# Editing an antibody against a Rap1a-domain protein

The starting design is an antibody Fv, made of VH and VL, set against a mostly helical site on a Rap1a immunity protein domain-containing protein from Alphaproteobacteria.

Target: MEGRDRYTYVAGIVEGLAHARFVKDAKDTQGRACIYTWFYNDKATIQKIYEAFERYPGTLPGAIVGALAATKCGV

Starting design: VH: QVQLKESGPGLVAPSQSLSITCTVSGFSLSIYLVNWIRQPPGKGLEWLGMIMLGGFAFYNSALKSRLSITKDNSKSQVFLKMNSLQTDDTARYYCARLDPYYSPYPVIAYWGQGTLVTVSA VL: DIQMTQTTSSLSASLGDRVTISCRASHDIDNNLNWYQQKPDGTLKLLIYYASNLFSGVPSRFSGSGSGTDYSLTISNLEQEDVATYFCQQFNVESTTFGGGTKLEIK

A model of the two together, with the target as the first chain:
């Protein structure tokens, strides 16, 4: 997967996680905002995600990104 | 070729609402984030907000109560609405694309030309 | 919100000079700092991203430095085309902010 395509793929997963968190939190915005700030503000995040993809090639990408987001932002 | 173009009303009376449309070409709004930024004459740049891929938007906290940013991906348009205009809302209004994976650092490399909005009785 | 301060609002220099424009953040922004050039006609161009990386197509006489709260843009060997206003910008998905700008003139 090419660099821009790979980033865009992950950004789509992050959008899904952010929306699901917003719904789960009964429209409380704190968890959603944490997921967005974790992904966009922390320059290390995308590299950690790519490294995790390499380390766990048999694990679904959504599960990997979700686990990393949960480490920072809870569930 | 990446382009953004703002289209606004030019002149607006105080207490009225501002509506500006940003029409984009050369990229998809389902992939890239768009910012709104304004510049009062002779002054600096003020960030207004940014719309996420899924349509949620973050806003400048000082202006949030008056702002709404929405988009229509199928029309390649981003919309800015600002309520309760005052004369100090006179500014050039820009839309600009955020490129969030340029060497994993978010950058605003593509700006529209801006549209001047004058708020005057 | 993070405030970005450019204390020098304007400066004049001669062709060939080396100039430095300063930008200070109210909090540590971890190099999430970009520099923009606005020409007199109003057009905006990205120069430097992530404090020190030169954007594609920008002349190498532009450089960025700094960390934490204190950042600088340096223009070496000043040219007439460098007449512009220079803005720093911190990136934050929740609340991006710009410095007030520094207008550069050539005497």
């Amino acid at each position: 997967m090419e660099g821009r395509d790979r980033y865009t793929y992950v950004a789509g997963i992050v959008e899904g996680l952010a929306h699901a968190r917003f719904v789960k939190d009964a429209k409380d915005t704190q968890g959603r905002a944490c997921i967005y700030t974790w992904f966009y503000n922390d320059k290390a995040t995308i590299q950690k995600i790519y490294e995790a993809f390499e380390r766990y090639p048999g694990t679904l990408p959504g599960a990997i990104v979700g686990a990393l987001a949960a480490t920072k932002c809870g569930v | 070729q990446v382009q953004l173009k703002e289209s606004g009303p030019g002149l607006v009376a105080p207490s009225q609402s501002l509506s500006i449309t940003c029409t984009v070409s050369g990229f998809s709004l389902s992939i890239y984030l768009v910012n709104w930024i304004r510049q009062p004459p002779g002054k600096g740049l003020e960030w207004l907000g940014m719309i996420m891929l899924g349509g949620f938007a973050f806003y400048n906290s000082a202006l949030k109560s008056r702002l709404s940013i929405t988009k229509d991906n199928s029309k390649s348009q981003v919309f800015l609405k600002m309520n309760s205009l005052q004369t100090d809302d006179t500014a050039r209004y820009y839309c600009a694309r955020l490129d969030p994976y340029y060497s994993p650092y978010p950058v605003i490399a593509y700006w529209g030309q801006g549209t001047l909005v004058t708020v005057s009785a | 919100d993070i405030q970005m301060t450019q204390t020098t609002s304007s400066l004049s220099a001669s062709l060939g000079d080396r100039v430095t424009i300063s930008c200070r953040a109210s909090h540590d922004i971890d190099n999430n700092l970009n520099w923009y050039q606005q020409k007199p006609d109003g057009t905006l161009k990205l120069l430097i991203y992530y404090a020190s990386n030169l954007f594609s197509g920008v002349p190498s006489r532009f450089s960025g430095s700094g960390s934490g709260t204190d950042y600088s843009l340096t223009i070496s060997n000043l040219e007439q085309e460098d007449v512009a206003t220079y803005f720093c910008q911190q990136f934050n998905v929740e609340s991006t902010t710009f410095g007030g700008g520094t207008k550069l003139e050539i005497k």

Numbering runs sequentially along each chain, not by an antibody scheme, and residues without VH or VL belong to the target. Every structure and binding verdict here is computed, not measured.

VH Tyr32 and CDR-H3 meet Arg4 and Tyr7. CDR-H2 makes backbone hydrogen bonds to Glu15 and covers Arg32, Ala33 and Tyr36. Both chains gather around Tyr40, and VL reaches Asn41 and Lys43. Each step edits the current lead, initially this design.

## Step 1

VH Pro106, in CDR-H3, grazes Tyr40. Is the interaction likely to be reinforced by VH P106R?

No, it is predicted to be severely undermined, and no reliable pose emerges. A long, charged arginine may fit poorly where a compact ring shapes the loop.

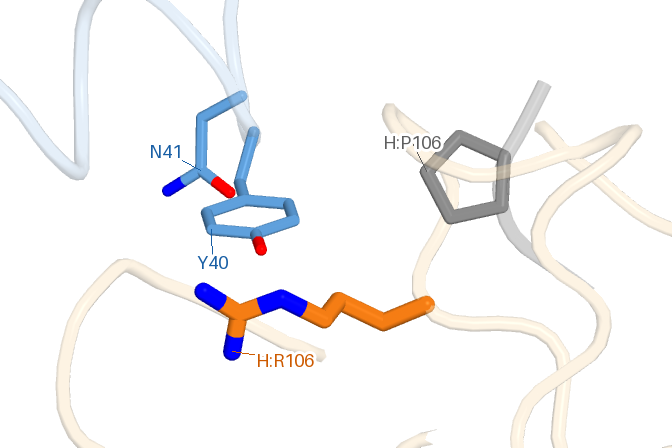
VH P106R near Tyr40 and Asn41, with the old side chain gray, the new one orange and target residues blue. Here and below, any dashes link polar atoms that lie close in one sampled model; the description keeps to bonds found in a majority of the models.

## Step 2

VH Pro100, also in CDR-H3, rests against Tyr7 and Tyr40, and its backbone hydrogen-bonds to Tyr7. Could VH P100G boost binding?

No, predicted binding falls sharply, with no dependable placement. Glycine removes the ring and probably loosens the loop.

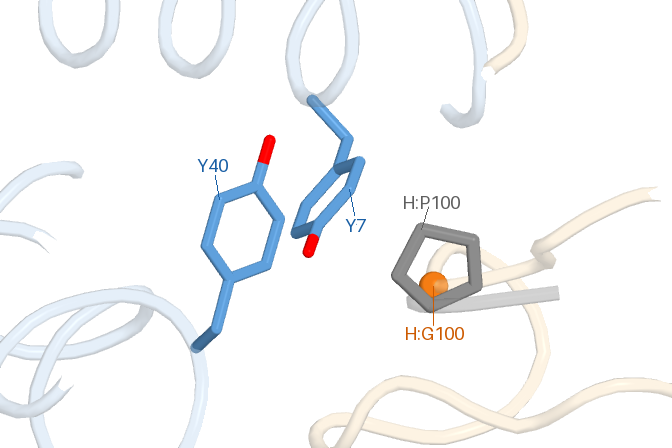
VH P100G near Tyr7 and Tyr40.

## Step 3

VH Leu33 in CDR-H1 contacts Tyr40, VH Tyr105 in CDR-H3 brushes Lys43, and VL Asn31 in CDR-L1 has no lasting contact. Do VH L33M, VH Y105L and VL N31D improve binding?

Yes, in the prediction, and this becomes the current lead. VH Met33 stays on Tyr40, VH Leu105 fits against Asn41 and Lys43, and VL Asp31 remains uninvolved. VH Pro104 gains contact with Lys43, VH Pro106 settles on Tyr40, and VL Glu94 hydrogen-bonds to Thr37. VH Pro100 loses its hydrogen bond and its Tyr40 contact, and VL Tyr50 stops packing against Lys43. CDR-H3 may sit more snugly, but no single edit can be credited.

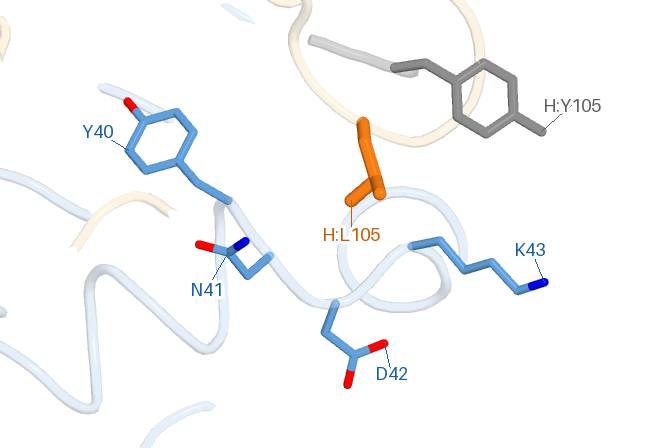
VH Y105L near Tyr40, Asn41, Asp42 and Lys43.

## Step 4

VH Leu105 lies against Asn41 and Lys43. Is VH L105P likely to strengthen the interaction?

No, it is expected to weaken it greatly, so the leucine stays. Proline reaches only Lys43, and VL Phe91 loses a backbone hydrogen bond to Asn41. Although VL Asn92 gains a bond there, leucine's reach seems to support this patch better.

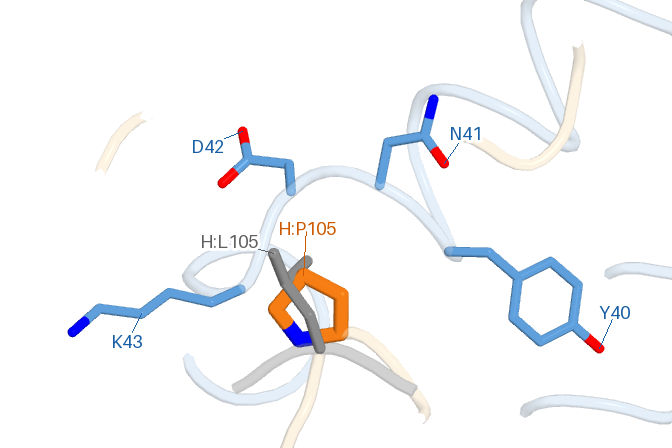
VH L105P near Tyr40, Asn41, Asp42 and Lys43.

## Step 5

VL Phe91, in CDR-L3, contacts Tyr40 and Asn41 and bonds to the latter through its backbone. Could VL F91D boost binding?

No, it is predicted to reduce binding drastically, and the pose is left uncertain. Aspartate probably puts a charge where Tyr40 favors a nonpolar neighbor.

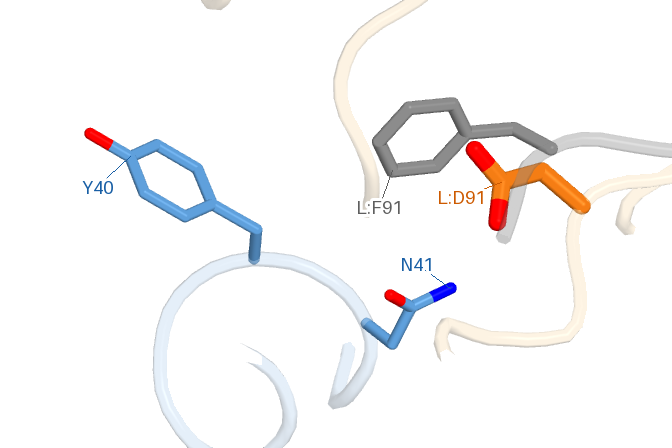
VL F91D laid onto the earlier design's pose, near Tyr40 and Asn41.

## Step 6

VH Tyr101 lies along Arg4 and Tyr7 and hydrogen-bonds to Thr8. VH Pro104 meets Lys43, and VH Leu105 meets Asn41 and Lys43. Do VH Y101I, P104D and L105Q improve binding?

No, predicted binding is much worse. VH Asp104 forms a salt bridge with Lys43, and VH Gln105 bonds to Asn41's backbone. However, VH Ile101 loses hold of the target, with VH Tyr102 moving in. The VL Asp30–Lys43 salt bridge, VL Phe91's hydrogen bond and VH Pro106's Tyr40 contact also disappear. The new polar links apparently cannot repay these losses.

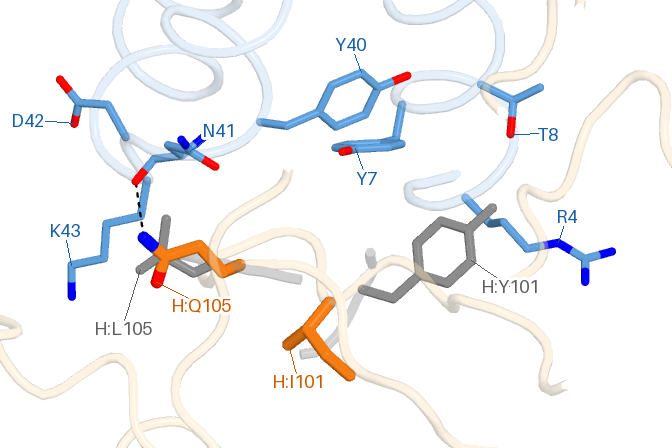
VH L105Q and Y101I near Arg4, Tyr7, Thr8, Asn41 and Lys43.

## Step 7

VH Tyr32, in CDR-H1, hydrogen-bonds to Arg4. Is VH Y32Q likely to reinforce the interaction?

No, a large loss is expected. The shorter glutamine finds no stable partner, and VL's bonds from Phe91 to Asn41 and Glu94 to Thr37 also vanish. The tyrosine may steady the whole Fv's orientation.

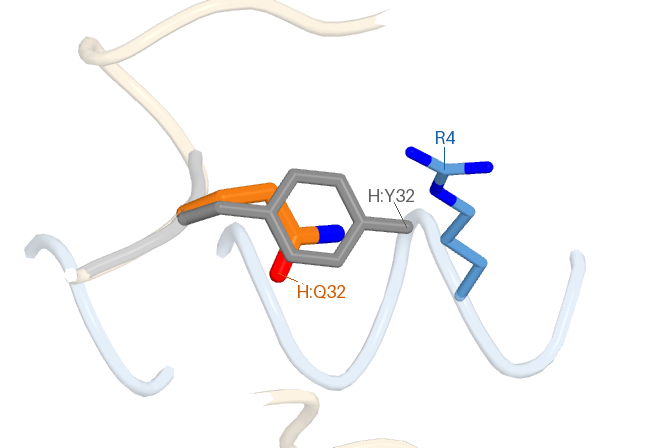
VH Y32Q near Arg4.

## Step 8

VH Pro100 contacts Tyr7, VH Leu105 contacts Asn41 and Lys43, and VL Tyr50 in CDR-L2 hydrogen-bonds to Lys43. Could VH P100I, VH L105P and VL Y50W boost binding?

No, computed binding drops steeply. VH Ile100 keeps Tyr7, but VL Trp50 only leans on Lys43. As in step 4, VH Pro105 misses Asn41 and VL Phe91's bond goes, so L105P could suffice to explain the result.

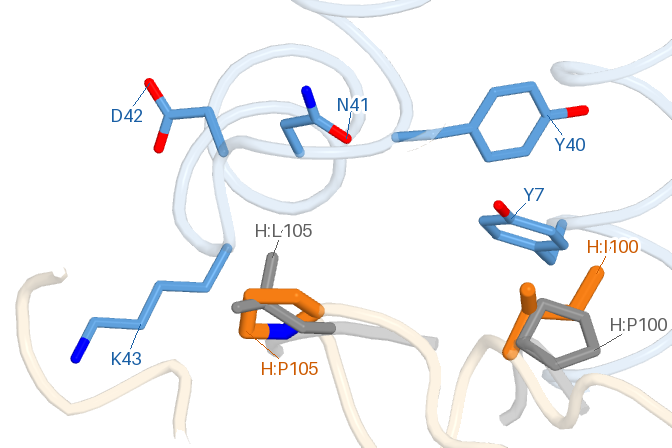
VH L105P and P100I near Tyr7, Tyr40, Asn41 and Lys43.

## Step 9

VH Pro100 sits against Tyr7. Does VH P100Y improve binding?

No, the modelled binding is far poorer. VH Tyr100 reaches Tyr7, but VH Tyr101 loses it. VL Phe91 and Glu94 lose their hydrogen bonds, while VL Asn92 gains one to Asn41. Since both glycine and tyrosine fare badly, proline's compact, rigid shape probably matters.

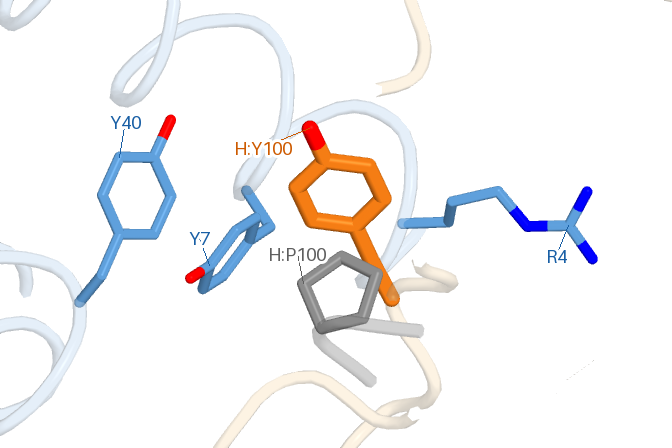
VH P100Y near Arg4, Tyr7 and Tyr40.

## Step 10

VH Gly54's backbone bonds to Glu15, VH Leu105 contacts Asn41 and Lys43, and VL Tyr50 bonds to Lys43. Are VH G54K, VH L105A and VL Y50W likely to reinforce the interaction?

No, they are predicted to undermine it badly, and no convincing complex forms. Lysine might complement Glu15's charge, but could strain the CDR-H2 turn, while alanine offers less surface. The causes cannot be separated.

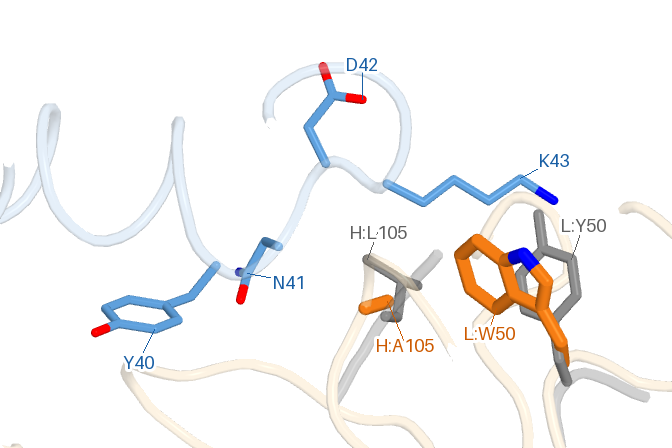
VH L105A and VL Y50W near Tyr40, Asn41, Asp42 and Lys43.

## Step 11

VH Met33 touches Tyr40, and VH Pro104 touches Lys43. VL Val93 in CDR-L3 contacts Thr37, and its backbone bonds to Asn41. Could VH M33V, VH P104N and VL V93H boost binding?

No, they are expected to cut it heavily, and the Fv cannot be placed reliably. Shorter reach, a looser loop or crowding by histidine could each contribute.

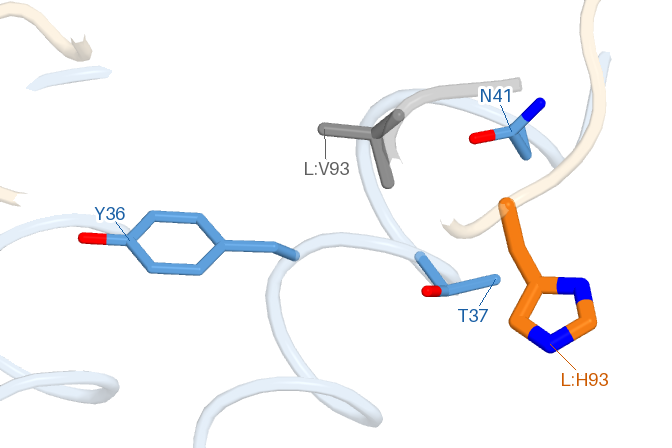
VL V93H laid onto the earlier design's pose, near Tyr36, Thr37 and Asn41.

## Step 12

VH Pro100 meets Tyr7, VH Tyr101 meets Arg4, Tyr7 and Thr8, and VL Asn92 skims Asn41. Do VH P100R, VH Y101Q and VL N92S improve binding?

No, predicted binding is far worse, without a trustworthy pose. Replacing both rings beside Tyr7 with flexible polar chains is a plausible cause, though not an isolated one.

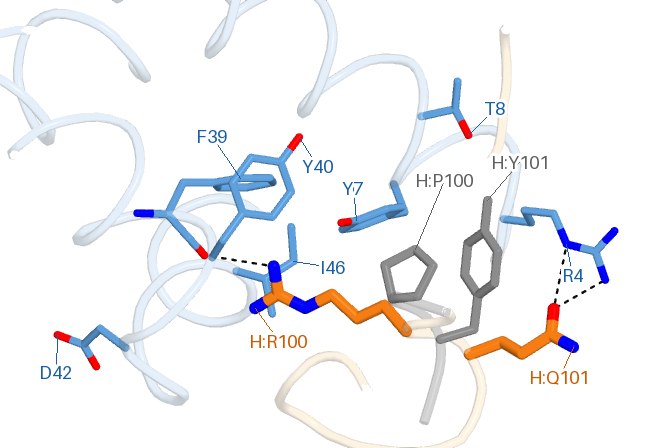
VH P100R and Y101Q near Arg4, Tyr7, Thr8 and Tyr40.

## Step 13

VL Glu94, in CDR-L3, hydrogen-bonds to Thr37. Is VL E94V likely to reinforce the interaction?

No, the modelled interaction is much weaker. Valine only skirts Ala33 and Thr37, though VL Val93 gains contact with Tyr36. This edge of the site seems to prefer a longer, polar side chain.

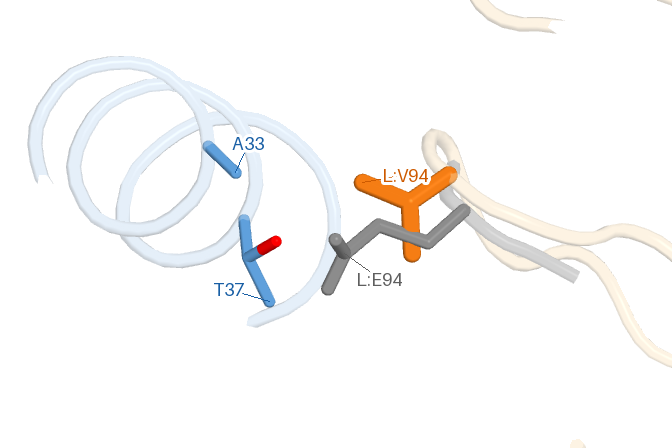
VL E94V near Ala33 and Thr37.

## Step 14

VH Met33 contacts Tyr40, VH Pro100 contacts Tyr7, and VH Leu105 contacts Asn41 and Lys43. Could VH M33H, P100F and L105D boost binding?

No, a steep decline is predicted, with the pose unresolved. Phenylalanine may crowd the loop, and aspartate, although near Lys43, gives up nonpolar contact. Blame cannot be assigned to one edit.

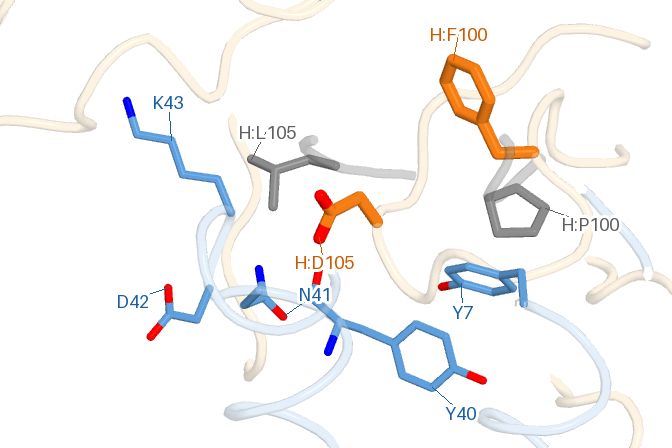
VH L105D and P100F laid onto the earlier design's pose, near Tyr7, Tyr40, Asn41 and Lys43.

## Step 15

VH Tyr101 lies along Arg4 and Tyr7, with a hydrogen bond to Thr8. Does VH Y101F improve binding?

Yes, predicted binding improves, and the edit joins the current lead. Phenylalanine keeps Arg4 and Tyr7 but drops the Thr8 bond. The ring appears to do the useful work, and the hydroxyl's bond may not repay the cost of shedding water.

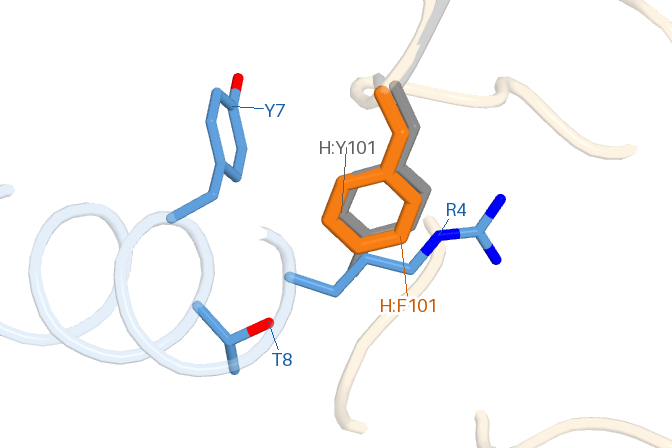
VH Y101F near Arg4, Tyr7 and Thr8.

## What the target wants

The best design carries VH L33M, Y101F and Y105L with VL N31D. Its modelled interface is confident, and its predicted binding far exceeds that of the starting design.

Final design: VH: QVQLKESGPGLVAPSQSLSITCTVSGFSLSIYMVNWIRQPPGKGLEWLGMIMLGGFAFYNSALKSRLSITKDNSKSQVFLKMNSLQTDDTARYYCARLDPFYSPLPVIAYWGQGTLVTVSA VL: DIQMTQTTSSLSASLGDRVTISCRASHDIDDNLNWYQQKPDGTLKLLIYYASNLFSGVPSRFSGSGSGTDYSLTISNLEQEDVATYFCQQFNVESTTFGGGTKLEIK

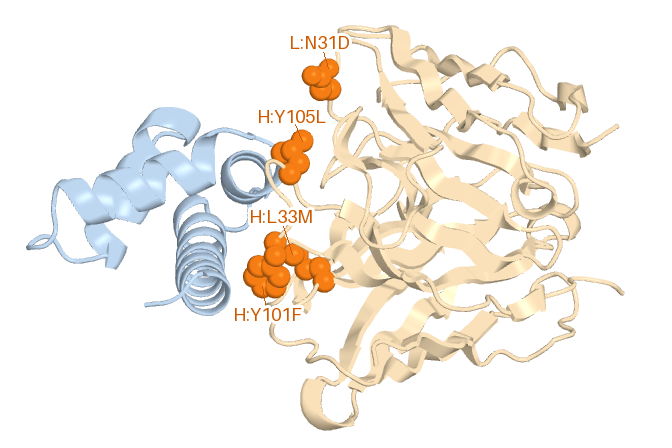
The whole final complex, with the target pale blue, the binder pale orange and side chains that differ from the start as orange spheres.

At Arg4 and Tyr7, the predictions favor tyrosine at VH 32, proline at VH 100 and a nonpolar aromatic ring at VH 101. Around Tyr40 and Asn41, they favor nonpolar cover from VH Met33, Leu105 and Pro106 and VL Phe91, with backbone hydrogen bonds from VL Phe91 and Val93.

Lys43 is held by VH Pro104 and Leu105, a salt bridge from VL Asp30 and a hydrogen bond from VL Tyr50. CDR-H2 keeps its backbone bonds to Glu15, with VH Met52, Phe56 and Phe58 over Tyr36, though none of these contacts is tested alone. Glutamate is preferred to valine at VL 94, even though its Thr37 bond is not among the final model's main contacts.

The predictions argue against placing charges beside Tyr40, replacing VH Pro100 or Pro106, putting proline at VH 105, and trading close packing for extra polar bonds.